# Fitting an antibody to holo-[acyl-carrier-protein] synthase

How does an antibody cover an oily patch without stranding the charges around it? This largely helical site on bacterial holo-[acyl-carrier-protein] synthase sets phenylalanines among lysines, arginines and a histidine, so it presents both problems at once.

Target sequence: MLGCDIIEIERIEKSILKFGDNFLKHILSDNEIVLYNKRGKKAEFAAGRFAAKEAVSKALGTGIGIDYRFTDIEILPNEHGKPYVYLKSQKKENIEISISHSRMNAVAVCIIKEAE

Starting antibody Fv: VH: DVQLQESGPSLVKPSQTLSLTCSVTGDSLTLDFWSWIRKFPGNRLEYMGYVFYDGRAYYNPSLKSRISITRDTSKNQYYLDLNSVTTEDTATYYCANLLDEYWGQGTLVTVSA VL: DIVLTQSPATLSVTPGNSVSLSCRASQSVSNRLHWYQQKSHESPRLLIKFASESVSGIPSRFSGSGSGTDFTLSINSVETEDFGMYFCQQDGFMPVTFGGGTKLEIK

Here is the predicted structure of the unmutated complex.
Amino acid sequence: MLGCDIIEIERIEKSILKFGDNFLKHILSDNEIVLYNKRGKKAEFAAGRFAAKEAVSKALGTGIGIDYRFTDIEILPNEHGKPYVYLKSQKKENIEISISHSRMNAVAVCIIKEAE
Amino acid sequence: DVQLQESGPSLVKPSQTLSLTCSVTGDSLTLDFWSWIRKFPGNRLEYMGYVFYDGRAYYNPSLKSRISITRDTSKNQYYLDLNSVTTEDTATYYCANLLDEYWGQGTLVTVSA
Amino acid sequence: DIVLTQSPATLSVTPGNSVSLSCRASQSVSNRLHWYQQKSHESPRLLIKFASESVSGIPSRFSGSGSGTDFTLSINSVETEDFGMYFCQQDGFMPVTFGGGTKLEIK
Repeated sequence: MLGCDIIEIERIEKSILKFGDNFLKHILSDNEIVLYNKRGKKAEFAAGRFAAKEAVSKALGTGIGIDYRFTDIEILPNEHGKPYVYLKSQKKENIEISISHSRMNAVAVCIIKEAE
Repeated sequence: DVQLQESGPSLVKPSQTLSLTCSVTGDSLTLDFWSWIRKFPGNRLEYMGYVFYDGRAYYNPSLKSRISITRDTSKNQYYLDLNSVTTEDTATYYCANLLDEYWGQGTLVTVSA
Repeated sequence: DIVLTQSPATLSVTPGNSVSLSCRASQSVSNRLHWYQQKSHESPRLLIKFASESVSGIPSRFSGSGSGTDFTLSINSVETEDFGMYFCQQDGFMPVTFGGGTKLEIK
């Protein structure tokens, strides 16, 4: 299963400026907000997580808010910096995610491997 | 640009559900807070809540469980349902896109027997 | 909820004079305070964002100041088109709340 999403960083930046913590709490889990703060409160971080969560939901064949809210999908690094996907706090090792940024956009790709 | 227009009944009886539609036009609907705001007689404004692009909603606690804000992306519309209305719900109702700071023209809804 | 108290409730002014409108928050909202104008039969219009930032298309006679709990909207040399309602709004804490408004009317 494959999912992909791209988002303009400027749109995320405008949302942060307009809605502040309310916007961030809508799309980032508490653990991801800690990471966001630690990494300098960068709009590209939030944009990457937004794109990644959309990509996961597309790969699952659902829409955000149907089976999973934004905050039900967590992307957290291990001790070596590798991102792992958690669904409702359960680590999903069969879900692989890659996030990239340009100056203006964040993109994410999600691959869900079939589990036995 | 996003443009918003409210539609629905102008008169609702007490205890009924007030249902309004906001029709959205424009070229950008991916990331926004699709809001409902009302203005009571006497010029008091109340933020009612929003539905996000992903279908998640946030509701003002003052409206408790009476409120539902939903969307239909295939029709480019979002909706307000306010249950069990009373005369105190008489107001002008606005839909708004707060990220781009657009407001609809507003629609007066009167709750009266 | 954050209570925004606007004063005065009504302000009568002769065109050409300058006025100041006050908004006080029940607790600090930092700079998360915005000003709207609403004329009769119109939708609200954003005038000033983040306490003091200008908005494109808004005449320069409108300016804002303050932070924390005390905020002021200033209108330098009021014009006849400026009469109407003025609301402050905070979005530093959910829910978003509005002030009770100041009516600007001709003296």

All structures and binding changes here come from computer prediction, with none measured in the lab. Numbering is sequential along each chain. Antibody residues carry VH or VL, and residues without a prefix are the target's. Each step alters the template, the best design so far.

At the outset, VH L31, VH F33 and VH F52 cover a patch including F19, F23 and F50, while VH E101 pairs with K18.

## VH F52L and VL R32L

What follows from placing leucines through VH F52L and VL R32L? Predicted binding is weaker. VH F52 lies against F23, H26, I27, F50 and F70, and VL R32 hydrogen-bonds to the L17 and K18 backbone. Leucine offers less surface and no side-chain hydrogen bonds. Either loss could matter, but the variant cannot be placed reliably.

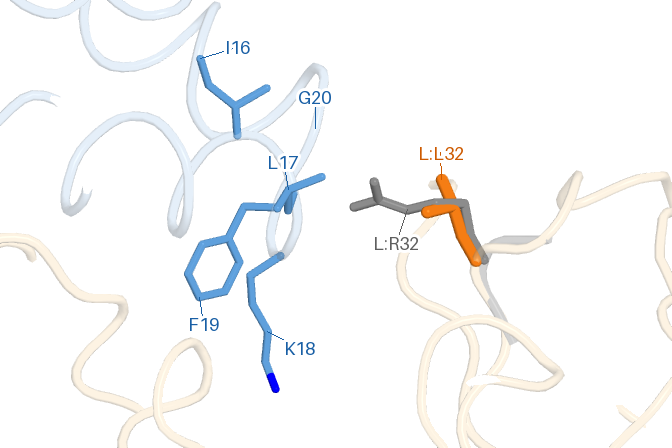
VL R32L is overlaid on the earlier pose near L17 and K18, with the old side chain gray, the new orange and target residues blue. The close-ups each come from a single predicted structure, whose polar contacts are dashed; the description keeps to bonds found in a majority of the models.

## VH D54F and VL R32K

How does the design respond to VH D54F and VL R32K? The predicted effect is positive, and this becomes the template. VH D54 only grazes the target, VL R32 bonds to its backbone, and neither replacement holds a lasting contact. The contacts leave the gain unexplained.

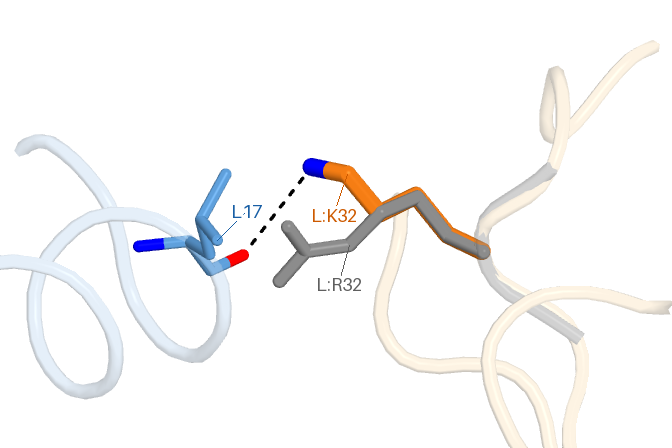
VL R32K appears with L17, the old binder overlaid on the new pose.

## VL D91N/M94K

What does a shift toward positive charge, VL D91N/M94K, do? It makes predicted binding weaker. Neither original residue touches the target consistently, and the variant's position is uncertain. Repulsion from a lysine-rich site is possible but unproven.

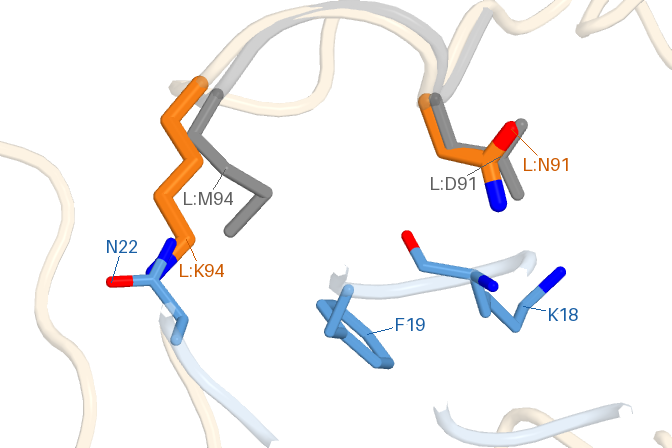
VL D91N/M94K is overlaid on the earlier pose near K18, F19 and N22.

## VH Y50M/D100P

Where does VH Y50M/D100P lead? To much weaker predicted binding. Neither position has a persistent target contact in the template, and no dependable pose emerges afterward. Proline may distort CDR-H3, or the lost ring may support neighboring loops.

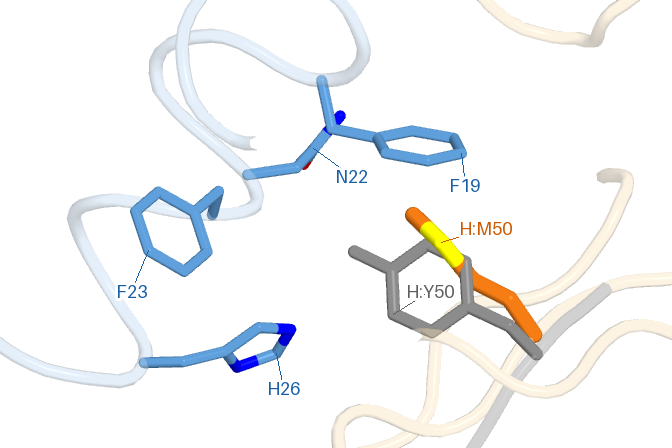
VH Y50M is overlaid on the earlier pose near F19, N22, F23 and H26.

## VH F54D and VL D91T

What if VH F54D restores the aspartate alongside VL D91T? Predicted binding is much stronger, and both enter the template. The pose shifts, and two positions that lacked steady contacts engage. VH D54 rests against R69 and F70, hydrogen-bonding to the F70 backbone. VL T91 nestles against K18 and F19, bonding to the K18 backbone.

Elsewhere, VH Y53 gains F70, VH R56 bonds to the K25 backbone, and VH E101 regains its K18 salt bridge. Small polar side chains plausibly allow a closer fit, though neither substitution can take sole credit.

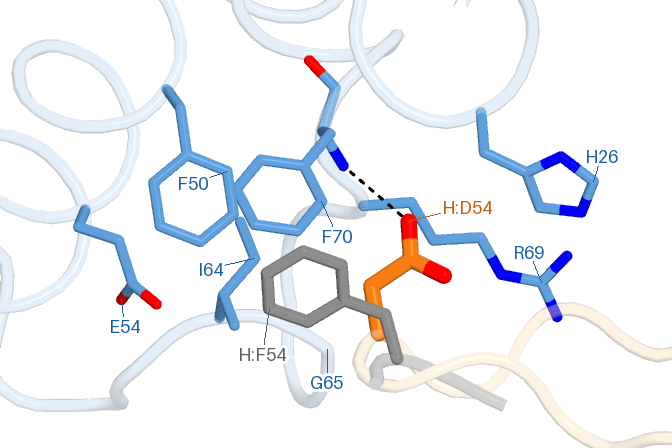
VH F54D is shown with H26, I64, R69 and F70.

## VH F52W/G55A

How does the added bulk of VH F52W/G55A fare? The predicted effect is negative. VH W52 keeps F23 and H26 but loses I27 and F70, while VH A55 brushes I66 instead of R69. VH D54 also loses its packing against F70. The enlarged loop seems to fit less well.

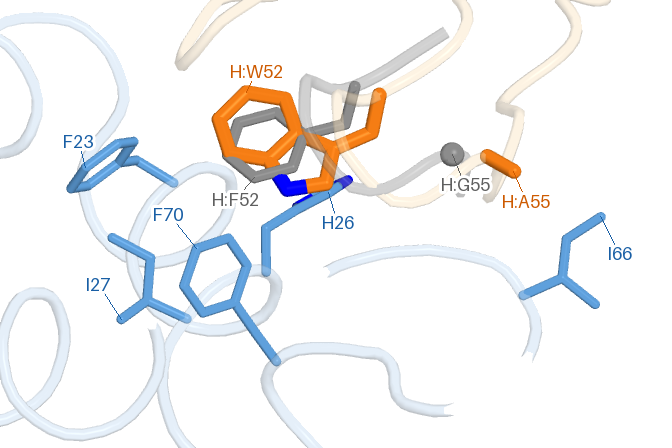
VH F52W/G55A is shown with F23, H26, I27, I66 and F70.

## VH Y50I and VL K32R

What comes of pairing VH Y50I with VL K32R? Predicted binding is far weaker. In this template, VH Y50 leans on H26 and hydrogen-bonds to it, and isoleucine does neither. VL R32 extends the lysine's L17 backbone bonding to I16 and K18, and VH Y58 picks up H26. However, the VH bonds to the F70 and K25 backbone disappear, suggesting that local gains cannot offset a disturbed CDR-H2.

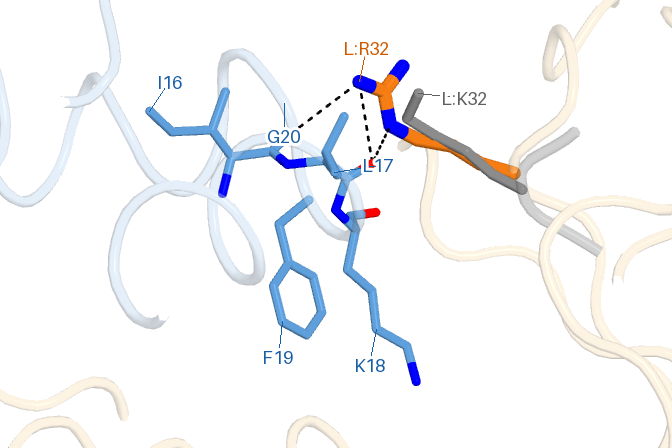
VL K32R is shown with I16, L17 and K18.

## VH F33W/D100F

What do the aromatic substitutions VH F33W/D100F bring? A strongly negative predicted effect. VH W33 keeps F19, F23 and H26 and adds N22. VH F100, however, forfeits the aspartate's salt bridge with R11 and finds no replacement. That loss is a likely cause, although crowding by tryptophan remains possible.

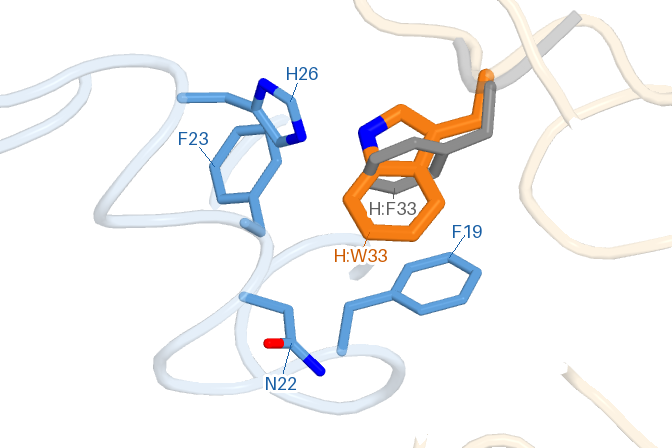
VH F33W is shown with F19, N22, F23 and H26.

## VH L31E/R56K

How is VH L31E/R56K received? Predicted binding is much weaker. VH L31 sits against F23 and F50, where burying a carboxylate should be costly. VH R56 hydrogen-bonds to T71 and the K25 backbone, which lysine may not reproduce. With no trustworthy pose for the variant, both explanations are tentative.

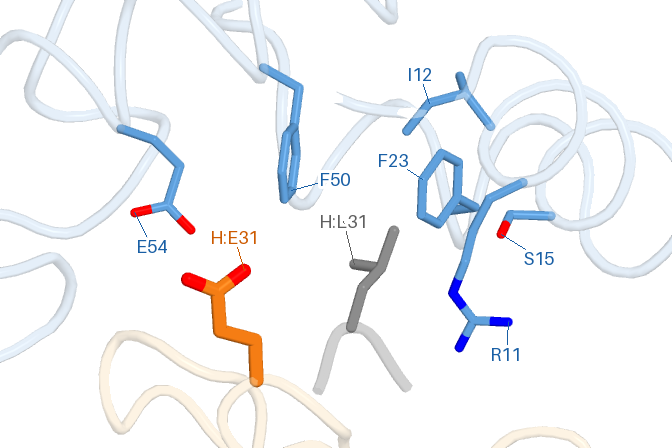
VH L31E is overlaid on the earlier pose near R11, F23 and F50.

## VH L98V and VL G92T

What changes with VH L98V and VL G92T? The predicted effect is sharply negative. VH V98 retains the leucine's F19 contact and backbone bond to K18, and VL T92 skims N22 as glycine does. Farther away, VH D54 trades its F70 backbone bond for one with R69, and VH R56 releases K25. Branching near the backbone may reshape the loops, but the local contacts explain little.

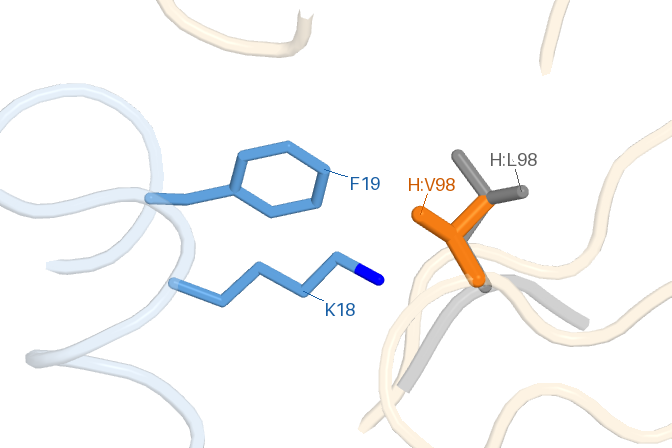
VH L98V is shown with K18 and F19.

## VH Y50W/Y53W

What happens when VH Y50W/Y53W enlarges two rings? Predicted binding comes out weaker. VH W50 gives up the hydrogen bond to H26 and scarcely reaches it. VH W53 still bonds to E54 but loses the tyrosine's snug fit against F50, I64 and F70. Shape appears to matter more than ring area.

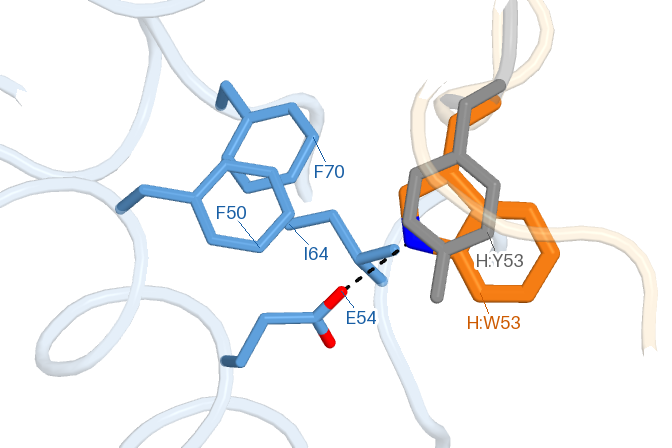
VH Y53W is shown with F50, E54, I64 and F70.

## VH R56Q and VL H34W

What is the result of VH R56Q with VL H34W? Predicted binding is essentially unchanged, so the template stays. Glutamine exchanges the bonds to K25 and T71 for bonds to H26 and removes a positive charge beside R69. VL W34 contacts K18 as histidine does. The arginine looks replaceable, though opposing effects could cancel.

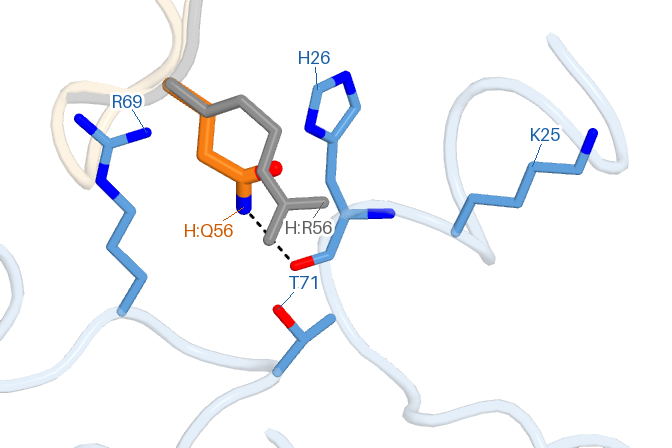
VH R56Q is shown with K25, H26, R69 and T71.

## VH F52N/Y53F and VL G92L

How does VH F52N/Y53F fare together with VL G92L? Predicted binding is far weaker. VH N52 abandons the phenylalanine's contacts, and VL L92 loses even glycine's faint touch on N22. In a shifted pose, VH F53 reaches F23 and I27 but cannot hydrogen-bond to E54, and VH D54 loses its F70 bond. One ring apparently cannot do the work of both.

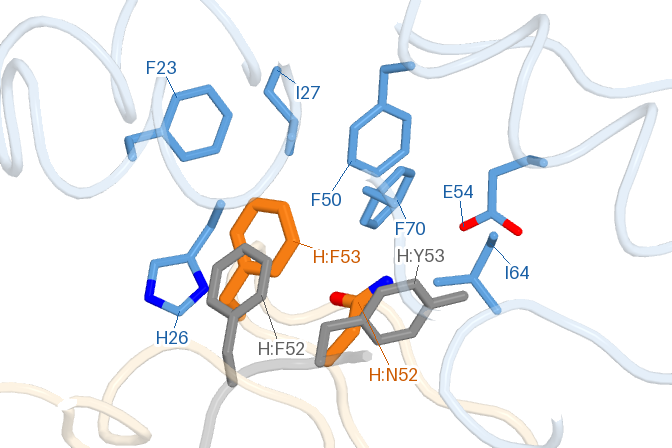
VH F52N/Y53F is shown with F23, I27, F50, E54 and F70.

## VH L31V/F33L/R56S

What does trimming side chains with VH L31V/F33L/R56S do? Predicted binding is stronger, and all three join the template. VH V31 preserves the F23 and F50 contacts and backbone bond to R11, while VH L33 keeps only F19. VH S56 drops the K25 and T71 bonds, hydrogen-bonds to H26, and meets R69 without a like charge.

VH D54 now reaches I64, and VH L99 gains R11 and K14. Less bulk and repulsion may let the loops settle, but the contributions cannot be separated.

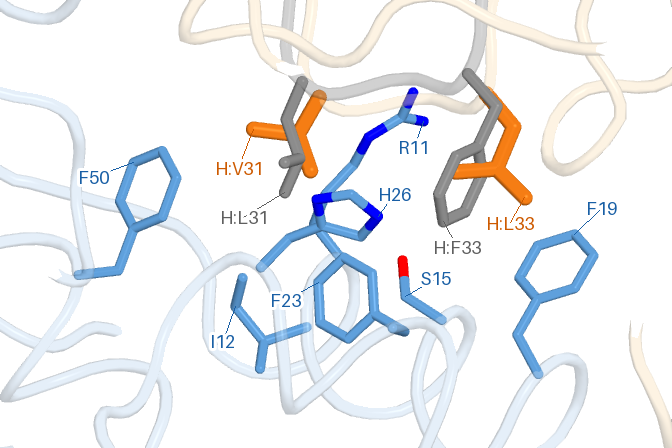
VH L31V/F33L is shown with R11, F19, F23, H26 and F50.

## VH D32Q/F52Y

What follows from VH D32Q/F52Y? The predicted effect is strongly negative, leaving the template unchanged. Glutamine reduces the aspartate's R11 salt bridge to a glancing contact, and VH V31 and VH L99 lose their holds on R11 too. VH Y52 loses I27, perhaps because its hydroxyl suits the oily patch poorly. Either substitution could contribute.

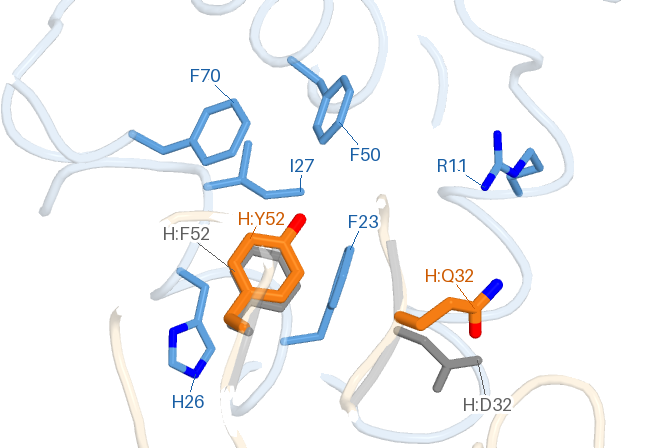
VH D32Q/F52Y is shown with R11, F23, I27 and F70.

## What this target wants

The best design carries VH L31V/F33L/R56S and VL R32K/D91T. Its modelled interface is confident, and its predicted binding is much stronger than at the start.

Final sequences: VH: DVQLQESGPSLVKPSQTLSLTCSVTGDSLTVDLWSWIRKFPGNRLEYMGYVFYDGSAYYNPSLKSRISITRDTSKNQYYLDLNSVTTEDTATYYCANLLDEYWGQGTLVTVSA VL: DIVLTQSPATLSVTPGNSVSLSCRASQSVSNKLHWYQQKSHESPRLLIKFASESVSGIPSRFSGSGSGTDFTLSINSVETEDFGMYFCQQTGFMPVTFGGGTKLEIK

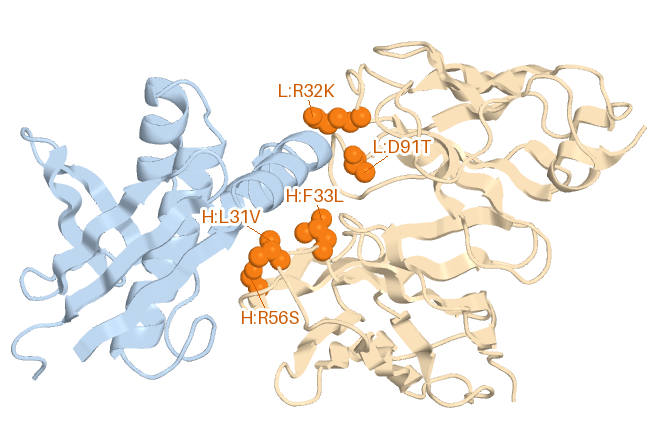
The final complex shows the target in pale blue, the binder in pale orange, and side chains differing from the start as orange spheres.

The predictions favor a closely fitted hydrophobic center: VH F52 against F23, I27 and F70, with modest aliphatic side chains at VH 31, 33, 98 and 99 covering F19, F23 and F50 between them. Tyrosines at VH 50 and 53 combine packing with hydrogen bonds to H26 and E54.

Around that center, they favor acids facing basic residues: VH D32 and VH D100 for R11, and VH E101 for K18. Short polar side chains suit VH 54, VH 56 and VL 91, while VL K32 bonds to the L17 backbone.

They disfavor tryptophans in CDR-H2, replacing VH F52 or VH Y50, charge at VH 31, and removing R11's acidic partners. Each warning rests on combined substitutions, so it points to a likely cause rather than an isolated one.